Biochemist: The target is a heavy-metal-associated domain-containing protein from Micromonospora, possibly a single domain of it: MNDTITYMLAVPGICCDRCESAVRRILEALPGVHRAHVSVAAGRAVVDADPVRVTAALLATALGAAGYPARLERL

The starting binder is a nanobody, numbered sequentially rather than by an antibody scheme: QVQLQESGGGLVQAGGSLRLSCVASGRIDDDTQMVWFRQAPGKERKFVAAIYGGSTHYAESVKGRFTISRDNAKNTVHLQMNSLKPEDTAVYYCHSDHVVTGSEYWGKGTQVTVSS

Where do they meet?

Structural biologist: All structures and outcomes here are computed predictions, untested by experiment. The nanobody's CDR3 sits against target T55 and the helix residues A56 and A57. CDR2 lies by the target strand carrying I5 and the loop carrying L72 and L75. CDR1 reaches target R71, while the framework covers target P51 and V52.

Biochemist: What does H98->G in CDR3 do?

Structural biologist: It is predicted to be deleterious. H98 only grazes target A57, yet the variant has no reliable bound arrangement. So little contact doesn't explain that, though glycine may loosen the loop.

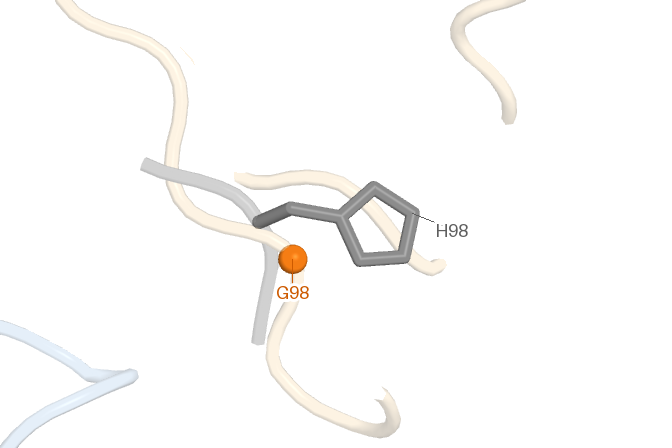
H98->G is shown with the old side chain gray and the new residue orange; target residues, blue in close-ups, are too distant to appear. The close-ups each come from a single predicted structure, whose polar contacts are dashed; only those that persist from model to model count as bonds in the text.

Biochemist: And V99->A with E104->I, both in CDR3?

Structural biologist: The pair comes out behind the starting design in the prediction. V99 rests against target A56 and L72, and E104 hydrogen-bonds to target T55. The variant's placement is uncertain, but alanine offers less packing surface and isoleucine's side chain cannot hydrogen-bond, so either could contribute.

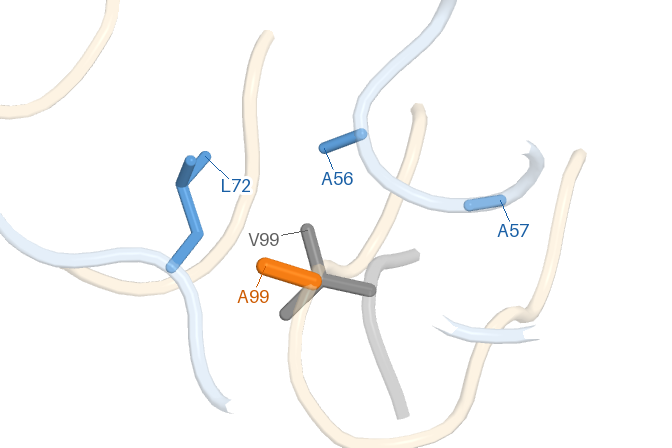
V99->A is shown with target A56, A57 and L72.

Biochemist: What about H57->R in CDR2 with V100->R in CDR3?

Structural biologist: They are predicted to diminish binding. H57 hydrogen-bonds to the backbone of target T4 and touches I5, while V100 brushes target R71. No clear binding mode emerges. Position 100 may place a positive charge unfavorably near that target arginine.

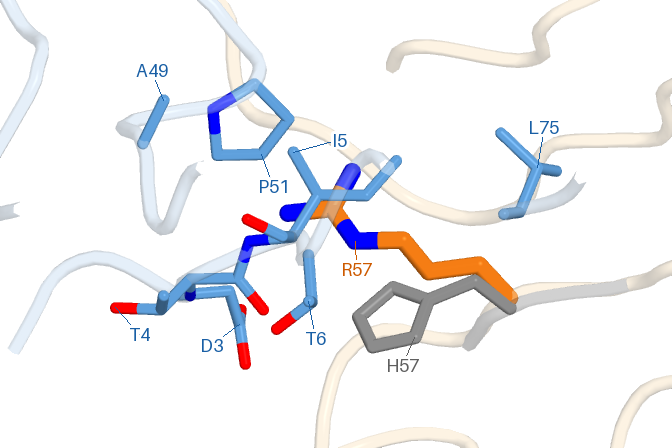
H57->R is overlaid on the earlier pose, near target T4, I5 and T6.

Biochemist: S55->Y in CDR2 with D97->E in CDR3?

Structural biologist: The predicted effect is deleterious, with no dependable complex. S55 touches target L75. D97 lies against target T55 and A57 and hydrogen-bonds to the backbone of A56 and A57. Glutamate keeps the charge, but its extra length may spoil that geometry, or tyrosine may be too bulky.

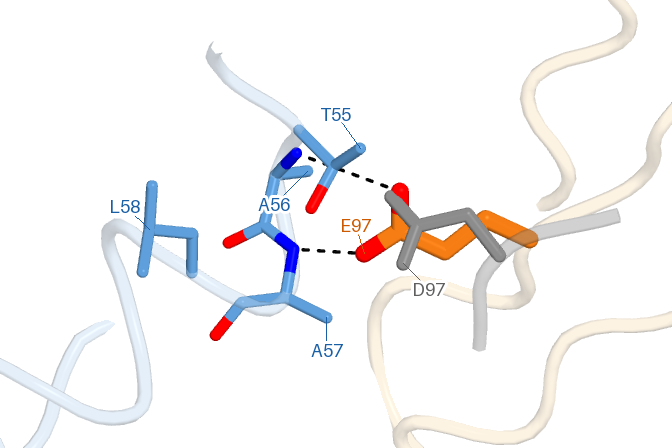
D97->E appears beside target T55, A56, A57 and L58.

Biochemist: How does H98->L fare?

Structural biologist: It falls behind in the prediction and cannot be placed with confidence. Since both glycine and leucine do poorly where histidine hardly meets target A57, H98 may help shape CDR3 itself.

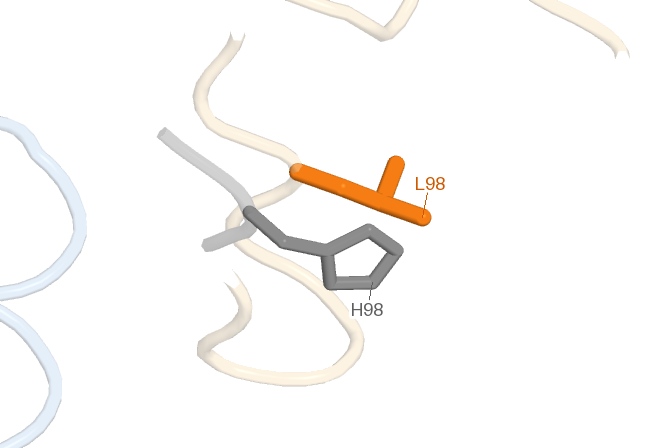
H98->L is shown with no target residue near enough to draw.

Biochemist: A50->K in CDR2 with D97->M?

Structural biologist: Binding is predicted to diminish, and the arrangement is unresolved. A50 just reaches target I5 and L75, hydrophobic neighbors that may suit lysine poorly. Methionine, meanwhile, lacks aspartate's carboxylate for bonding to the target backbone.

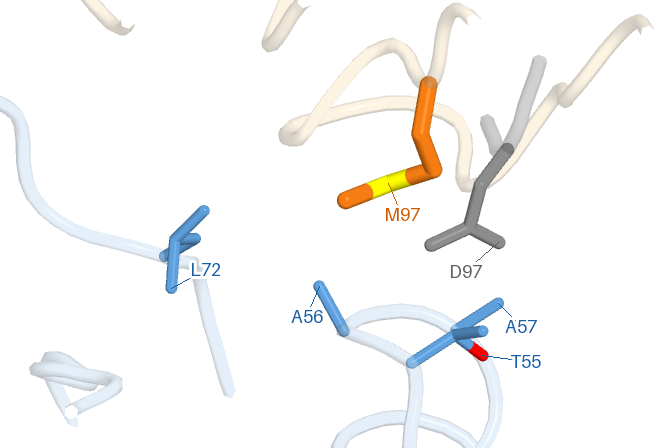
D97->M is shown with target T55, A56, A57 and L72.

Biochemist: What if D97->E is paired with G102->Y in CDR3?

Structural biologist: That variant comes out behind in the prediction. G102 skims target A57, which D97 also engages. Enlarging both could crowd the helix, but there is no trustworthy complex to confirm it.

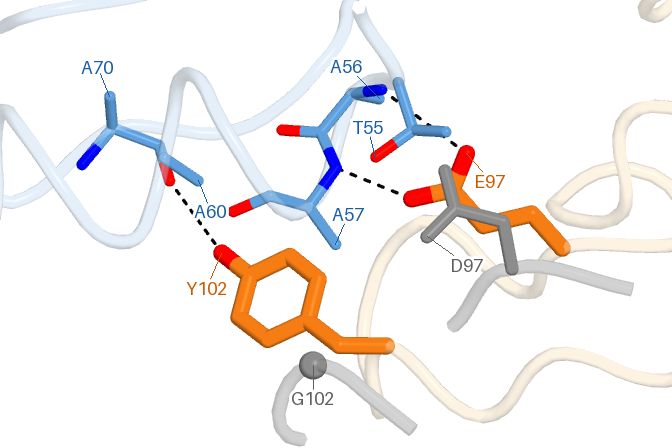
D97->E and G102->Y appear with target T55, A56, A57 and A60.

Biochemist: And D97->S with E104->H?

Structural biologist: These substitutions are predicted to be deleterious, leaving the docking uncertain. Both remove acidic residues that hydrogen-bond to the target stretch from T55 to A57. The replacements are polar, so reach or charge may matter beyond polarity alone.

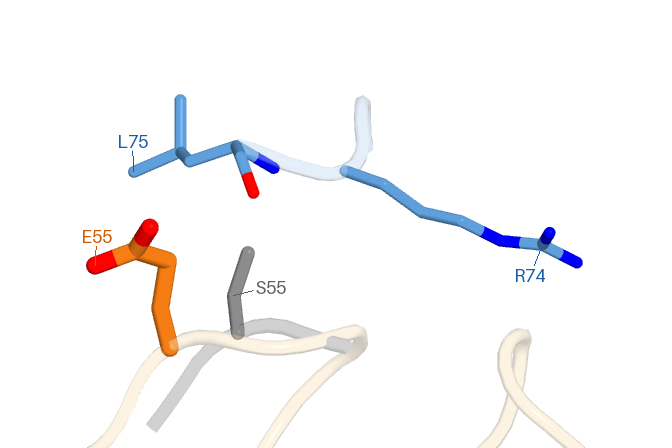
S55->E is shown with target R74 and L75.

Biochemist: Before going on, what about S55->E with V100->W, also made from the starting design?

Structural biologist: That pair is predicted to diminish binding, with no settled placement. S55 lies against target L75, and V100 is at the edge of target R71. A charge beside leucine or tryptophan's bulk could be responsible. As with D97->S and E104->H, neither substitution is isolated, and the starting design remains the current lead.

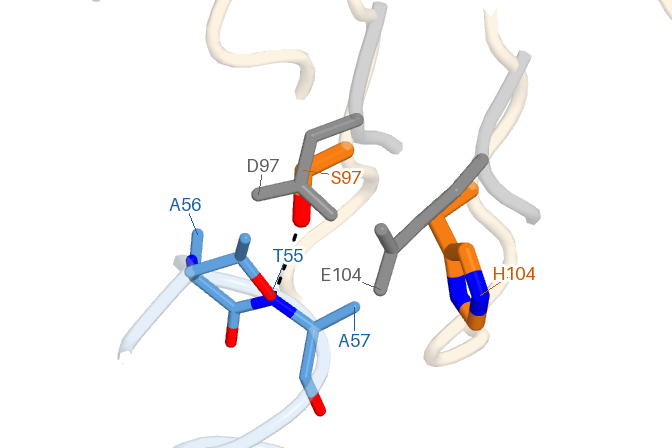
D97->S and E104->H appear with target T55, A56 and A57.

Biochemist: What about S55->M with H57->Q?

Structural biologist: This variant comes out ahead in the prediction and becomes the current lead. M55 keeps the contact with target L75, plausibly a good hydrophobic match. Q57 touches target I5 and T6, and bonds to the backbone of T6 instead of T4. Elsewhere, binder D30 meets target R74 and binder F47 meets target D3 and I5, while binder Y52 leaves target L75. Neither substitution can take sole credit.

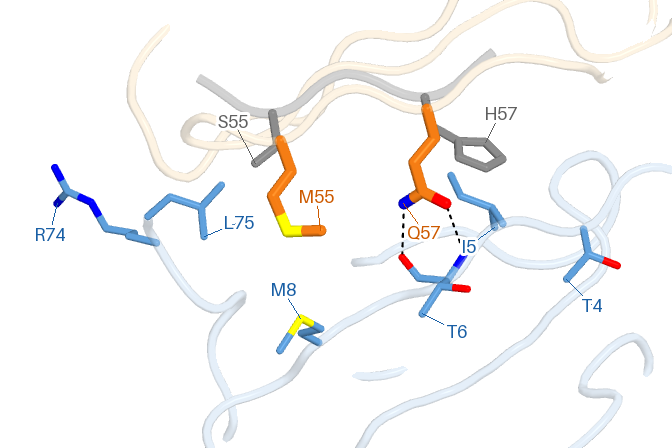
H57->Q and S55->M are shown with target T4, I5, T6 and L75.

Biochemist: From there, Q57->Y with D97->I?

Structural biologist: They are predicted to be strongly deleterious. Q57 bonds to the target backbone at T6, and D97 at A57. No reliable complex results, perhaps because the strand and helix anchors are disturbed together.

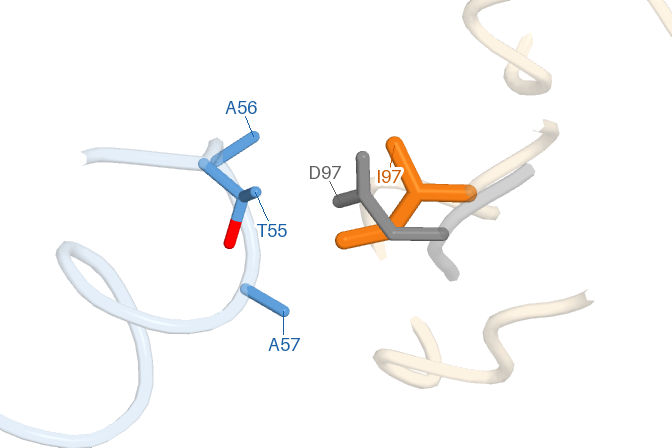
D97->I appears beside target T55, A56 and A57.

Biochemist: M55->N with Q57->R?

Structural biologist: The prediction puts that far behind the current lead, without a clear binding mode. Asparagine offers target L75 less hydrophobic surface, although serine was accommodated there. Arginine may be too long to reproduce glutamine's bond to target T6.

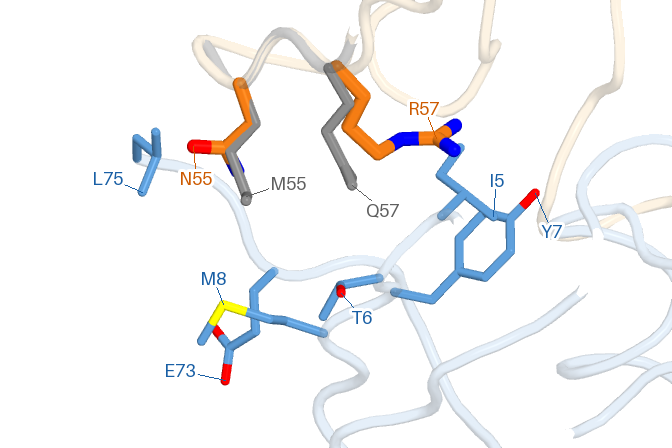
Q57->R and M55->N are overlaid on the earlier pose, near target I5, T6 and L75.

Biochemist: What does Q33->N in CDR1 do?

Structural biologist: It is predicted to boost binding greatly, and this variant becomes the current lead. Q33 both hydrogen-bonds to and leans on target Y7. The shorter N33 keeps the bond and rests against target A56 instead. Binder Y52 gains a bond to the backbone of target M8, and binder D31 and V99 gain packing against target R71 and A60 respectively, while Q57 loses target I5. The shorter amide may let the surrounding loops seat more closely.

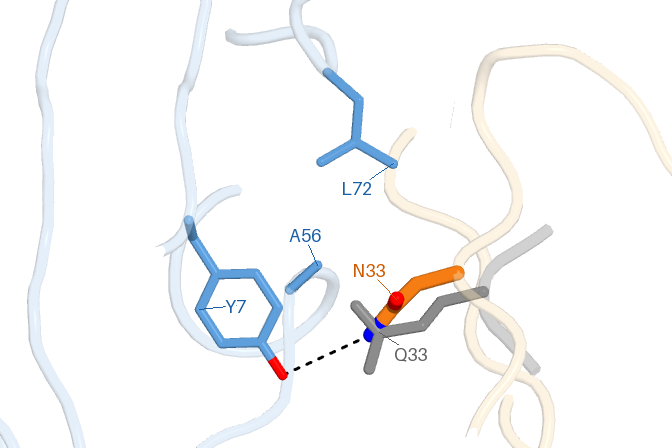
Q33->N is shown with target Y7, A56 and L72.

Biochemist: Y52->M in CDR2 with D97->F?

Structural biologist: Predicted binding diminishes sharply. Y52 bonds to the backbone of target T6 and M8 and lies against Y7 and L72, while D97 holds the target helix backbone. The variant's position is uncertain, but neither hydrophobic replacement seems suited to those hydrogen bonds.

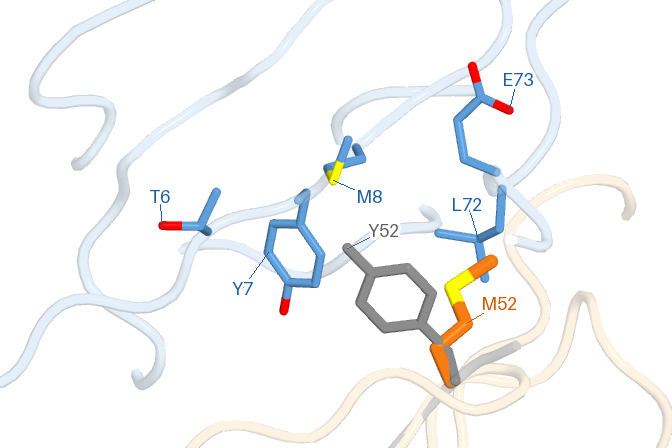
Y52->M is overlaid on the earlier pose, near target T6, Y7, M8 and L72.

Biochemist: And Y52->L with G102->N?

Structural biologist: That comes out far behind in the prediction. L52 contacts target I5 and Y7 but lacks tyrosine's bonds to the backbone. N102 hydrogen-bonds to target T61, which glycine scarcely reached. However, N33 loses its bond to target Y7, D97 its bond to target A56, and D31 its packing against target R71. The losses apparently outweigh the gain.

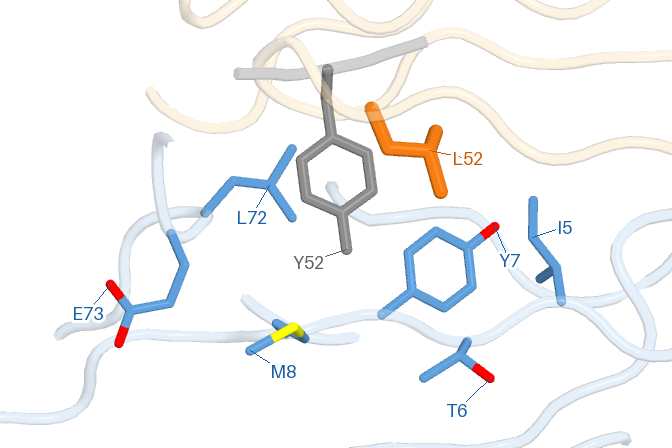
Y52->L appears with target I5, T6, Y7, M8 and L72.

Biochemist: D31->G in CDR1 with G53->D in CDR2?

Structural biologist: The pair is predicted to be deleterious. Position 53, previously without a stable contact, now touches target R74 and makes a backbone hydrogen bond with it. But D31's salt bridge to target R71 disappears, as does binder D30's to R74. Y52 also trades its bond to target M8 for one to L72. The new contacts seem not to repay the lost charge pairs.

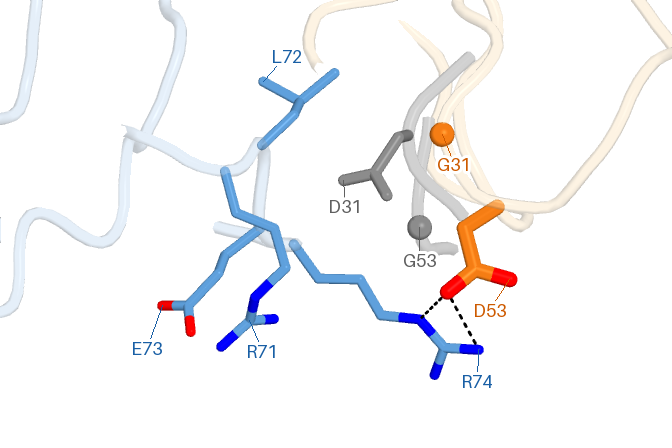
D31->G and G53->D are shown with target R71, L72, E73 and R74.

Biochemist: G53->P with G102->T?

Structural biologist: Together they are predicted to be beneficial, and both join the current lead. P53 nestles against target R74. T102 lies against target A60 and T61, where glycine only brushed the helix. Binder N33, H95 and E104 also gain packing with target Y7, T55 and A57 respectively. Replacing the glycines may fill gaps and stiffen the loops, though their separate contributions are unknown.

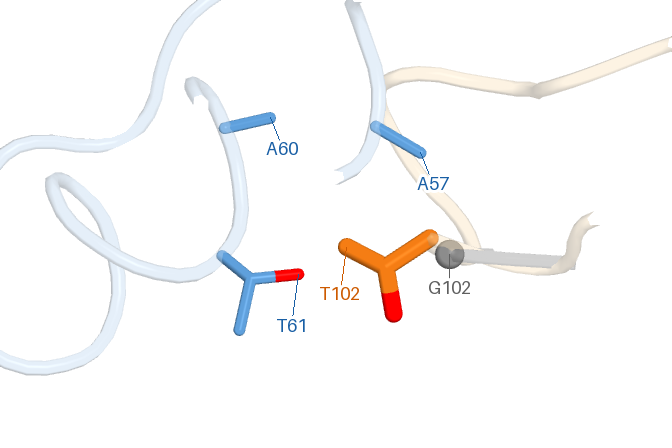
G102->T appears beside target A57, A60 and T61.

Biochemist: What about Q57->F alone?

Structural biologist: It lands far behind in the prediction, with no dependable placement. Q57 touches target I5 and T6 and bonds to the T6 backbone. Histidine also bonded to the target backbone here, so phenylalanine's lack of a polar group may matter more than its ring.

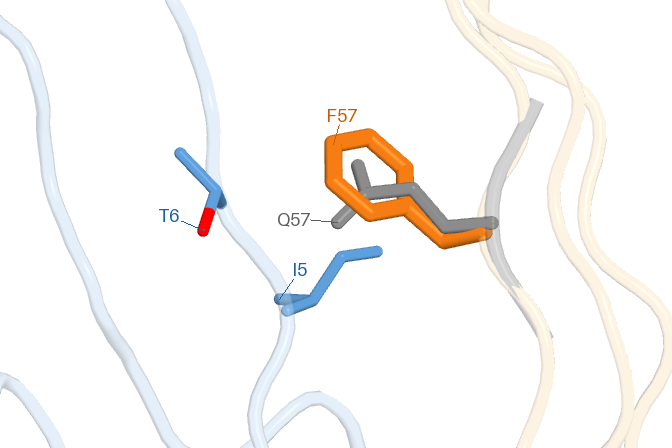
Q57->F is overlaid on the earlier pose, near target I5 and T6.

Biochemist: And D97->L alone?

Structural biologist: It is predicted to diminish binding severely, and no convincing complex forms. D97 fits against target T55, A56 and A57, bonding to the backbone at both alanines. Leucine is similarly branched but nonpolar, which suggests the carboxylate matters, perhaps by capping the start of the helix.

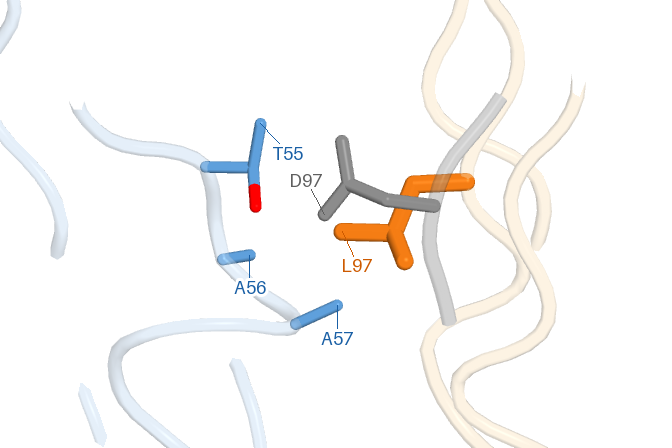
D97->L is shown with target T55, A56 and A57.

Biochemist: Which design is best overall?

Structural biologist: The one carrying Q33->N, G53->P, S55->M, H57->Q and G102->T. It comes out far ahead of the start in the prediction, with a confidently modelled interface: QVQLQESGGGLVQAGGSLRLSCVASGRIDDDTNMVWFRQAPGKERKFVAAIYPGMTQYAESVKGRFTISRDNAKNTVHLQMNSLKPEDTAVYYCHSDHVVTTSEYWGKGTQVTVSS

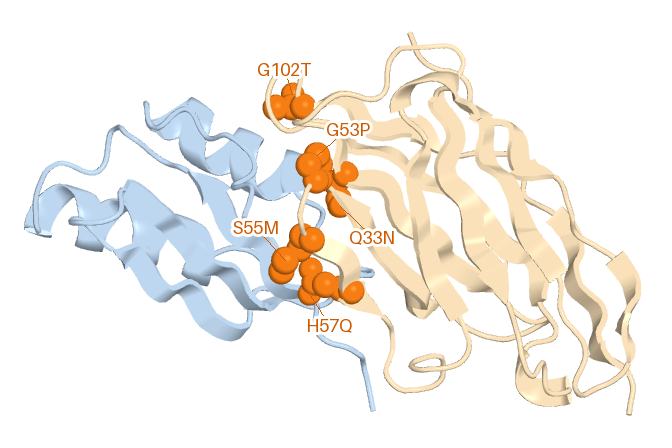
The final complex shows the target in pale blue and the binder in pale orange, with side chains that differ from the start as orange spheres.

Biochemist: So what does this target want from a binder?

Structural biologist: The predictions favor polar side chains that reach its backbone: D97 at target A56 and A57, Q57 at target T6, and Y52 at target M8. They favor the short amide of N33 at target Y7, E104 at target T55, and acidic D30 and D31 opposite target R74 and R71.

Around those anchors they favor close packing, with V99 and T102 on the helix, P53 on target R74, and M55 now on target T6. The framework aromatics F37 and F47 cover the area around target P51.

They disfavor hydrophobic replacements at binder positions 57 and 97, and glycine or leucine at 98. Paired substitutions also argue, less directly, against any other tested change to D97, arginine at 57, replacing Y52, or giving up the CDR1 salt bridges.